A binder at this site on glucosamine 6-phosphate N-acetyltransferase from Aureobasidium pullulans has to cover a leucine-rich helical surface while satisfying the polar backbone and acidic side chains along a neighbouring strand. Burying the first sheds water favourably, but burying the second is costly unless the binder supplies hydrogen-bond partners. All structures and binding outcomes here are computed predictions, not measurements.

Target sequence: MKTKGKEWYHCIVIDDGEKIIGAATMIVDRKFIQNFTTIAHVEEVCISSSHQKQGLGLLLINALNALAMESLGVDKLILNCSEDNVGFYEKCGYERAGVQMRVERKKKK

Starting nanobody (VHH): QVQLQESGGGLVQAGGSLRLSCAASGYSLSYLDMGWYRQAPGKEREFVAAITTSGITEYADSVKGRFTISRDNAKNTVYLQMNSLKPEDTAVYYCAALTPTRRLRRYWGQGTQVTVSS

The two are predicted to dock like this:
Amino acid sequence: MKTKGKEWYHCIVIDDGEKIIGAATMIVDRKFIQNFTTIAHVEEVCISSSHQKQGLGLLLINALNALAMESLGVDKLILNCSEDNVGFYEKCGYERAGVQMRVERKKKK
Amino acid sequence: QVQLQESGGGLVQAGGSLRLSCAASGYSLSYLDMGWYRQAPGKEREFVAAITTSGITEYADSVKGRFTISRDNAKNTVYLQMNSLKPEDTAVYYCAALTPTRRLRRYWGQGTQVTVSS
């Protein structure tokens, strides 16, 4: 069955039969057409507090990675995470790849 | 729809070993992330172990080093090898599968009883 989702936005959810207990999303960047590289940005990953410690995070990210690389032709997934979560994403097949840099609008007096 | 049938439970003395099996039908195991959970009387169902389609595993802290989850895709079967069993491991053990869709749902087997006597 065809969904009406946006081509650049994708979501996987975990459903316990009554409610959504986990979710992960990604944004697919398609501006690379000239070099044919597709990158997906993994967004906030969440598991309901009542369902944590059930192995669901690993399974959710595995499903998201498979959707991206096997179904959507994504060449690379990237994300930012806290230091506390590095070990988890390394277990999911991610590696440290660089340093996030940012600048924010400053207040003036 | 995936159907799961556990087997291999029984009565075992503390320090012993037992191997549980979970036969899947209606879906190829090669596409399923699988897990084992357990429920003791009066307690909530708790996580024991999981294995992804690519073979990545995760274990509850209470069973690390004693239990091993594995898969045999040719036999469409997942296993839980349980060593160094303790009375605290007494529970009904459930196999679970997640099908590869955008709406993941755990599908459960009927369970197999494991009883560890001291």

Numbering is sequential along each chain. At the start, the binder's CDR3 pairs backbone to backbone with the target's V13 and D15. CDR1 and CDR2 meet the helix bearing the target's L58, L59 and N62, and framework residues Y37 and F47 lie against the loop around the target's Q54. Each variant is built on the running best and compared with it.

## T101H

For the T101H variant, we'd expect binding on par with the running best's. Threonine and histidine at this CDR3 position both only graze the target's I12, so the ring seems to find little to engage. The binder's R106 trades packing on the target's L56 for a backbone hydrogen bond to D15. The edit is not kept.

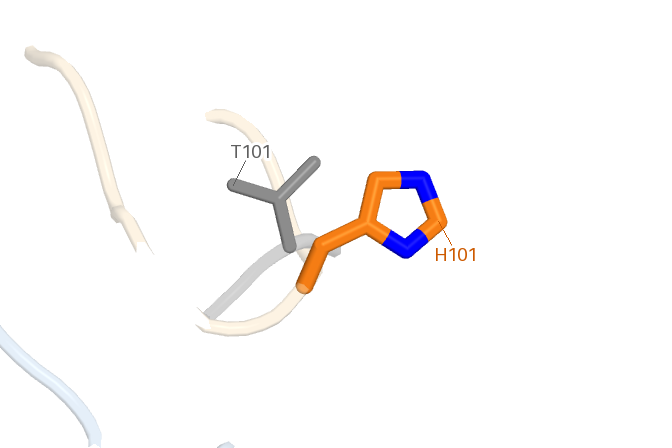
T101H, with no target residue near enough to draw; close-ups show old side chains in gray, new ones in orange and target residues in blue. Each close-up shows one of several predicted models, with close polar atoms joined by dashes; the text counts only contacts that most of the models share.

## L98W

Against the running best, the L98W variant ties on predicted affinity. In CDR3, leucine covers the target's L59, and the larger tryptophan also reaches L56. The binder's S54 and L104 gain contacts, but its R106 lets go of the target's Q54 and L56, so gains and losses may cancel. L98 stays.

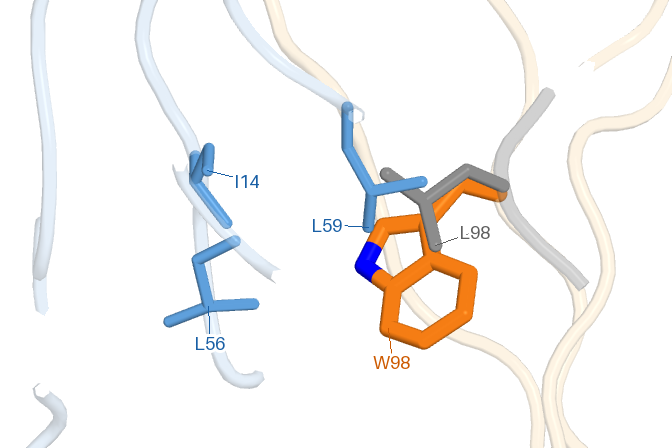
L98W with the target's I14, L56 and L59.

## T52M

If the binder undergoes T52M, its complex is predicted to form far less readily. T52 in CDR2 rests against the target's L58 and N62, whereas methionine yields no reliable binding pose. The longer side chain may not fit against the helix, and the edit is dropped.

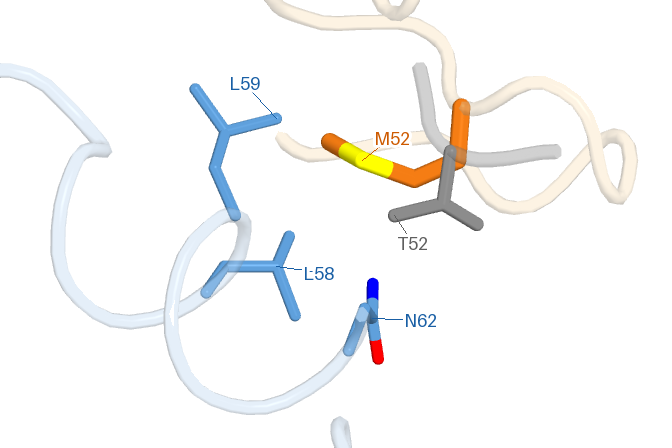
T52M with the target's L58, L59 and N62.

## R103K

The R103K variant is predicted to bind less tightly than the running best. Both side chains at this CDR3 position pack on the target's V13 and D15 and form a salt bridge with D15, so the contacts don't explain the loss. Arginine's broad, flat charged group may suit the carboxylate better, and it stays.

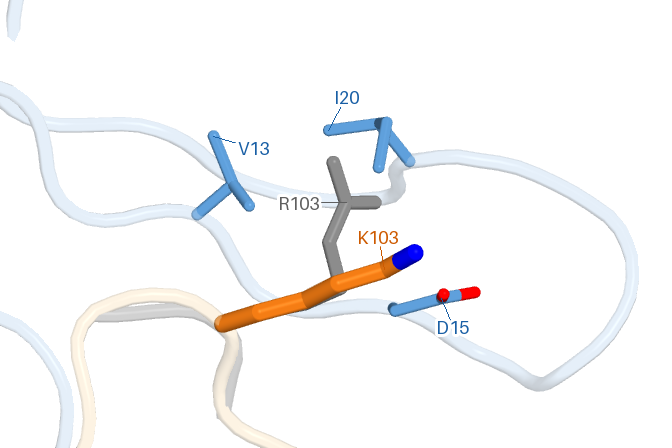
R103K with the target's V13, D15 and I20.

## D33E

With D33E, we'd expect stronger binding than the running best's. Aspartate in CDR1 packs on the target's L59 and hydrogen-bonds to N62. Glutamate, one methylene longer, keeps these contacts, packs on N62 and reaches the backbone of the target's A63. The binder's T53 and S54 also gain hydrogen bonds to N62, and its A50 settles on L59, although L104 and R106 lose some packing. The richer polar network probably accounts for the gain, and this variant becomes the running best.

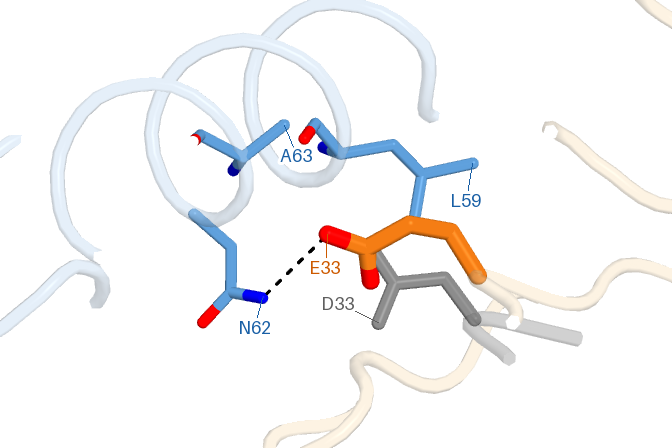
D33E with the target's L59, N62 and A63.

## E33P + L98R

The E33P + L98R variant loses heavily on predicted affinity, with no dependable pose. Proline cannot make the glutamate's hydrogen bonds to the target's N62 and A63, and arginine puts a charge where leucine touches the target's I14 and L59. Either edit could be responsible, and neither is kept.

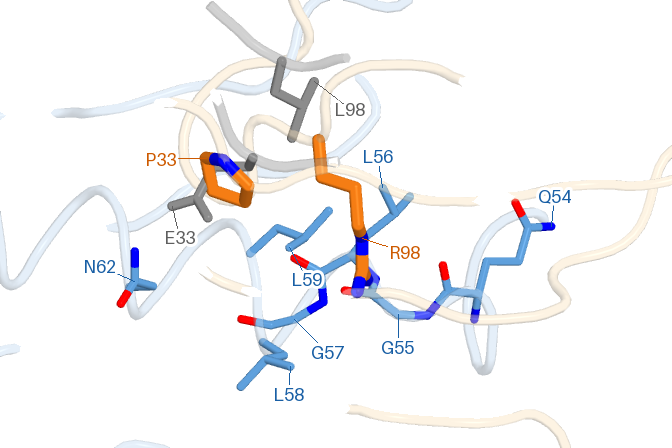
E33P + L98R laid onto the earlier design's pose, with target residues including L56, L59 and N62.

## R106N

After R106N, the complex is expected to form far less readily. Asparagine preserves this CDR3 position's backbone hydrogen bond to the target's D15 but lacks the salt bridge that arginine makes with D16 in the running best. Losing a positive charge beside these aspartates is a plausible cause, and R106 stays.

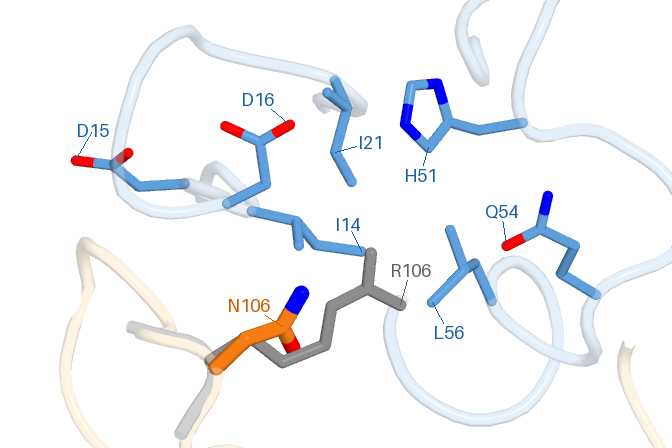
R106N with target residues including D15, D16 and Q54.

## T52Y

The T52Y variant is predicted to bind far less tightly than the running best. No credible pose emerges when an aromatic ring replaces the threonine against the target's L58 and N62. As with methionine, lack of room is a likely reason, and the edit is dropped.

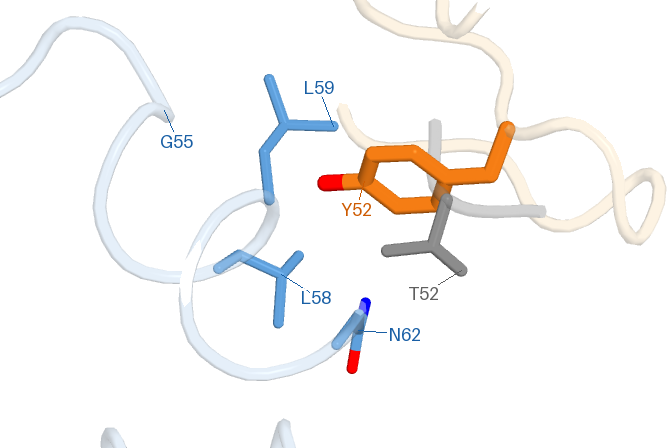
T52Y with the target's G55, L58, L59 and N62.

## R102N + L104F

For R102N + L104F, we'd expect far weaker binding, and no pose can be trusted. In the running best, R102 hydrogen-bonds to the target's H10 and packs on H10 and L67, while L104 nestles among the target's I12, I14 and A63. Asparagine may be too short or phenylalanine too bulky, but their effects can't be separated. Both are discarded.

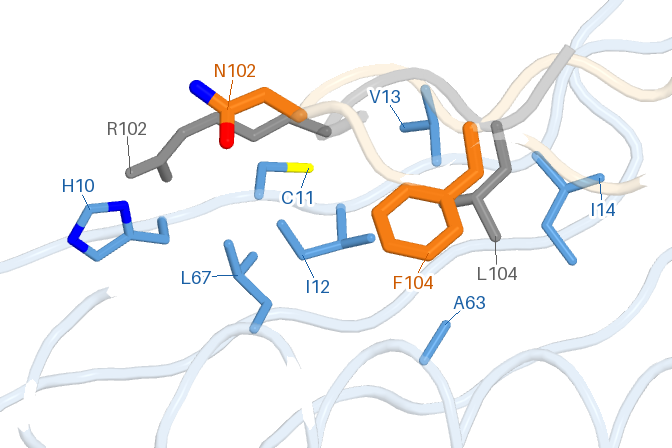
R102N + L104F with target residues including H10, I12, I14, A63 and L67.

## I51V + T52L

Against the running best, I51V + T52L loses by a wide margin on predicted affinity, leaving the pose uncertain. I51 in CDR2 only brushes the target's L59, whereas T52 sits against L58 and N62. Leucine is another larger replacement for that threonine and so the likelier cause, though this variant doesn't isolate it. Neither edit is kept.

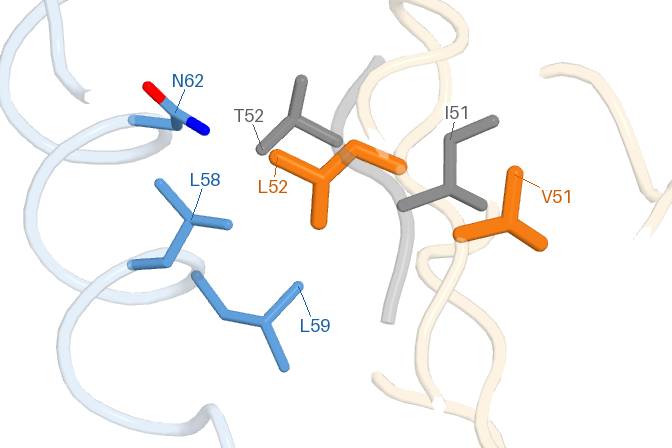
I51V + T52L with the target's L58, L59 and N62.

## I56P

If the binder undergoes I56P, its complex is predicted to form about as readily. Isoleucine in CDR2 packs on the target's L58 and K91, which proline scarcely reaches. That packing may matter little, or a stiffer loop may offset its loss. I56 stays.

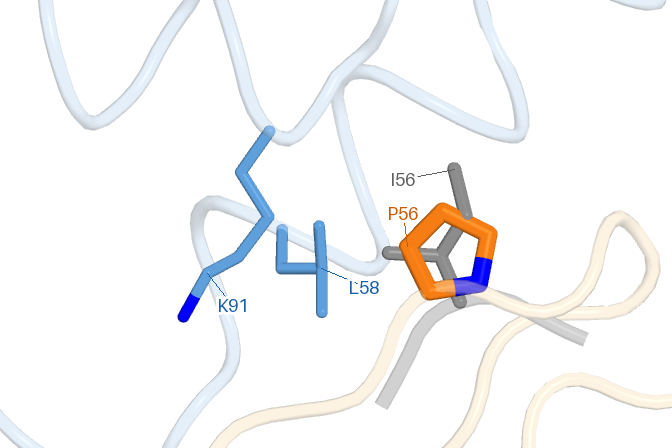
I56P with the target's L58 and K91.

## R102Y

The R102Y variant is predicted to bind more tightly than the running best. Tyrosine retains arginine's hydrogen bond to the target's H10, its packing on H10 and L67 and its backbone pairing with V13, and also touches the target's K2. A neutral ring plausibly suits a histidine and a leucine better than a flexible cation does, especially near a lysine. R102Y joins D33E in the running best.

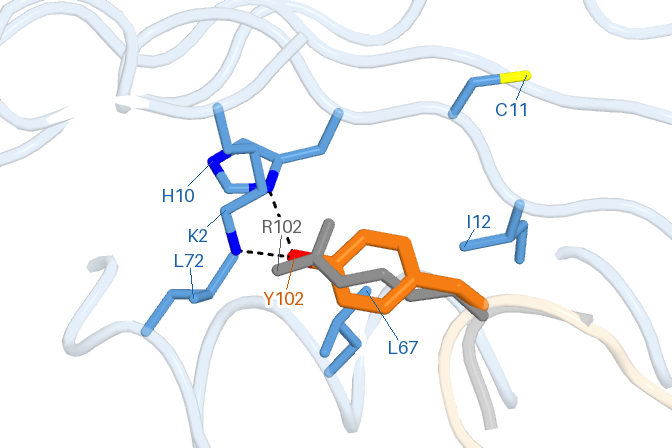
R102Y with target residues including K2, H10 and L67.

## S28T + T101G

With S28T + T101G, we'd expect stronger binding than the running best's. Position 28 in CDR1 makes no lasting target contact with either residue, and position 101 still just skims the target's I12. The binder's R105 even loses packing on the target's D15, so contacts offer no explanation. Glycine might ease the CDR3 turn, but neither edit can be credited alone. Both are carried forward.

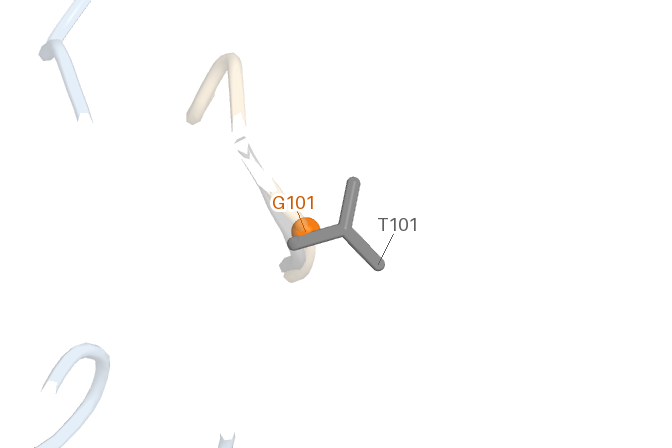
T101G, with no target residue near enough to draw.

## L104I

Against the running best, L104I loses on predicted affinity. Leucine packs on the target's I12, V13, I14 and A63. Isoleucine keeps the backbone pairing but packs only on I14, perhaps because branching next to the backbone fills the hollow poorly. The binder's E33 also loses its hydrogen bond to the target's A63, and L98 and R106 lose contacts along the strand. L104 stays.

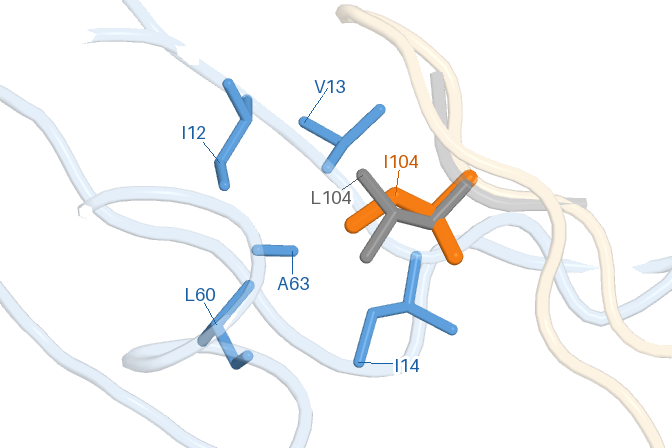
L104I with target residues including I12, V13, I14 and A63.

## L104M

After L104M, the complex is expected to form about as readily. Flexible, unbranched methionine preserves the backbone pairing and still reaches the target's I12, I14 and A63, which supports the idea that spanning strand and helix matters. The binder's R106 loses its salt bridge with the target's D16, so that bridge alone may not explain arginine's value. The edit is not kept.

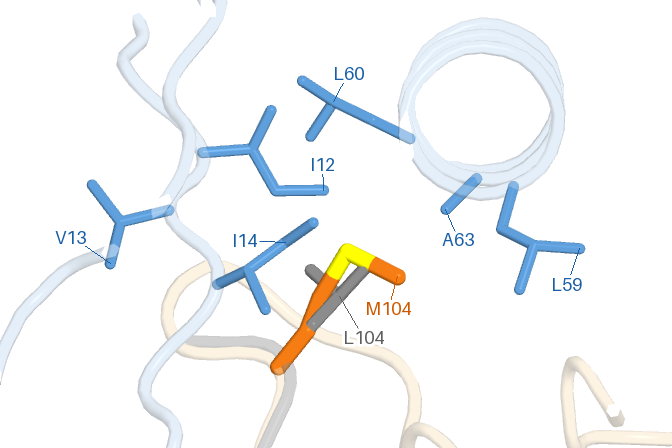
L104M with target residues including I12, I14 and A63.

## Y102H + L104I

The Y102H + L104I variant is predicted to bind less tightly than the running best. Histidine reproduces tyrosine's contacts with the target's H10, V13 and L67, while isoleucine packs on I12 and I14 but again misses A63. L104I alone also lowers predicted affinity, so it could suffice here, leaving histidine's effect unresolved. Both are dropped.

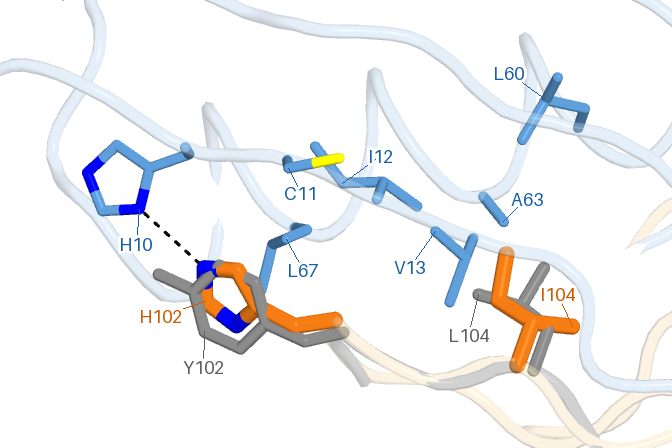
Y102H + L104I with target residues including H10, I12, A63 and L67.

## I51V

For I51V, we'd expect binding on par with the running best's. Valine, like isoleucine, makes only glancing contact with the target's L59. This points to T52L as the problem in the earlier pair, although the background has since changed. I51 stays.

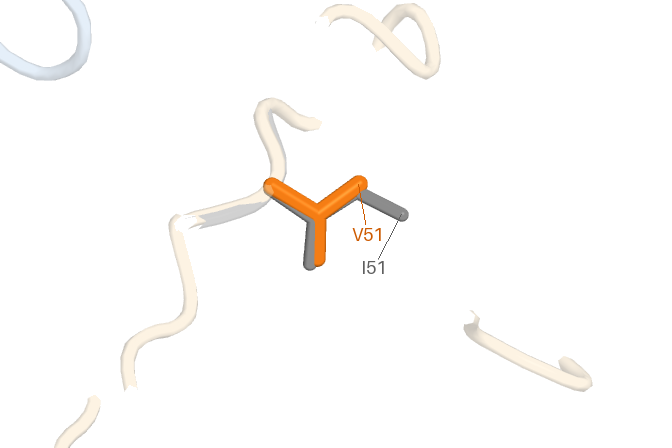
I51V, with no target residue near enough to draw.

## E58Y + R106F

The E58Y + R106F variant loses heavily on predicted affinity. In CDR2, tyrosine replaces a marginally engaged glutamate, packing on the target's L58, N62 and K91 and hydrogen-bonding to N62 and the K91 backbone. Phenylalanine packs on the target's I14, L56 and L59, abandoning arginine's backbone bond to D15 and salt bridge with D16. The binder's E33, F47 and A50 also lose contacts. The R106N result casts suspicion on R106F, but neither edit is isolated, and neither is kept.

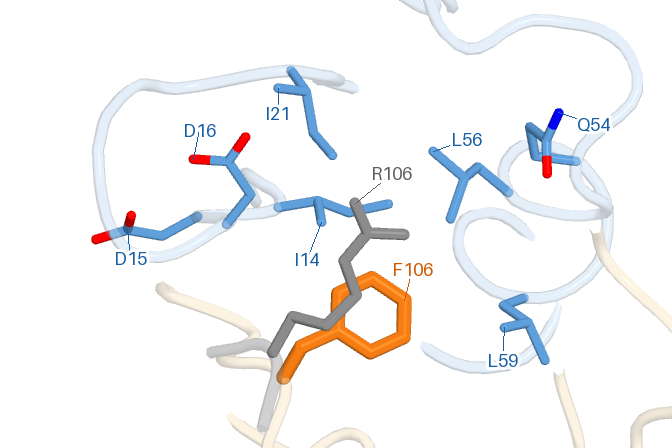
R106F with target residues including I14, D15, D16, L56 and L59.

## What the target wants

The best design overall carries S28T + D33E + T101G + R102Y. It is predicted to bind far better than the starting nanobody, with a confidently modelled interface.

Final sequence: QVQLQESGGGLVQAGGSLRLSCAASGYTLSYLEMGWYRQAPGKEREFVAAITTSGITEYADSVKGRFTISRDNAKNTVYLQMNSLKPEDTAVYYCAALTPGYRLRRYWGQGTQVTVSS

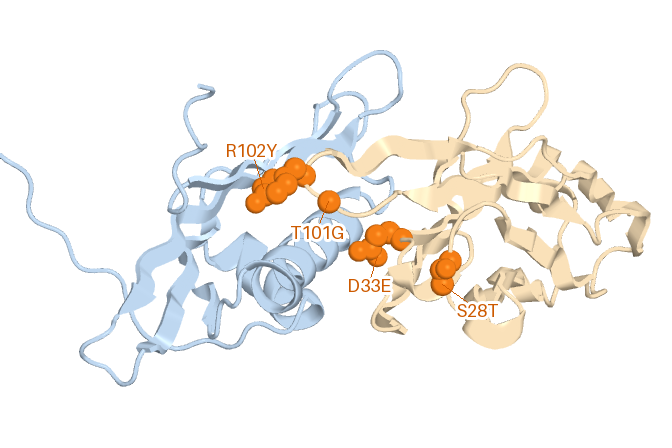
The final complex, with the target in pale blue, the binder in pale orange and side chains that differ from the start as orange spheres.

Along the target's strand, the predictions favor a CDR3 that pairs with the backbone of V13 and D15. Binder position 102 does best with tyrosine, which both packs and hydrogen-bonds at the target's H10. Position 104 suits leucine or methionine, reaching across to the target's A63. Arginines at 103 and 106, accompanied by R105, face the target's acidic D15 and D16.

On the helix, the predictions favor glutamate at binder position 33, joining T53 and S54 around the target's N62, and a compact threonine at 52. A hydrophobic residue at 98 covers the target's L59, while the binder's Y37 and F47, never varied, hold the loop around the target's Q54. Binder positions 51, 56 and 101 tolerate the replacements tried.

The changes to avoid, on these predictions, are larger side chains at 52, lysine at 103, isoleucine at 104 and loss of the arginine at 106.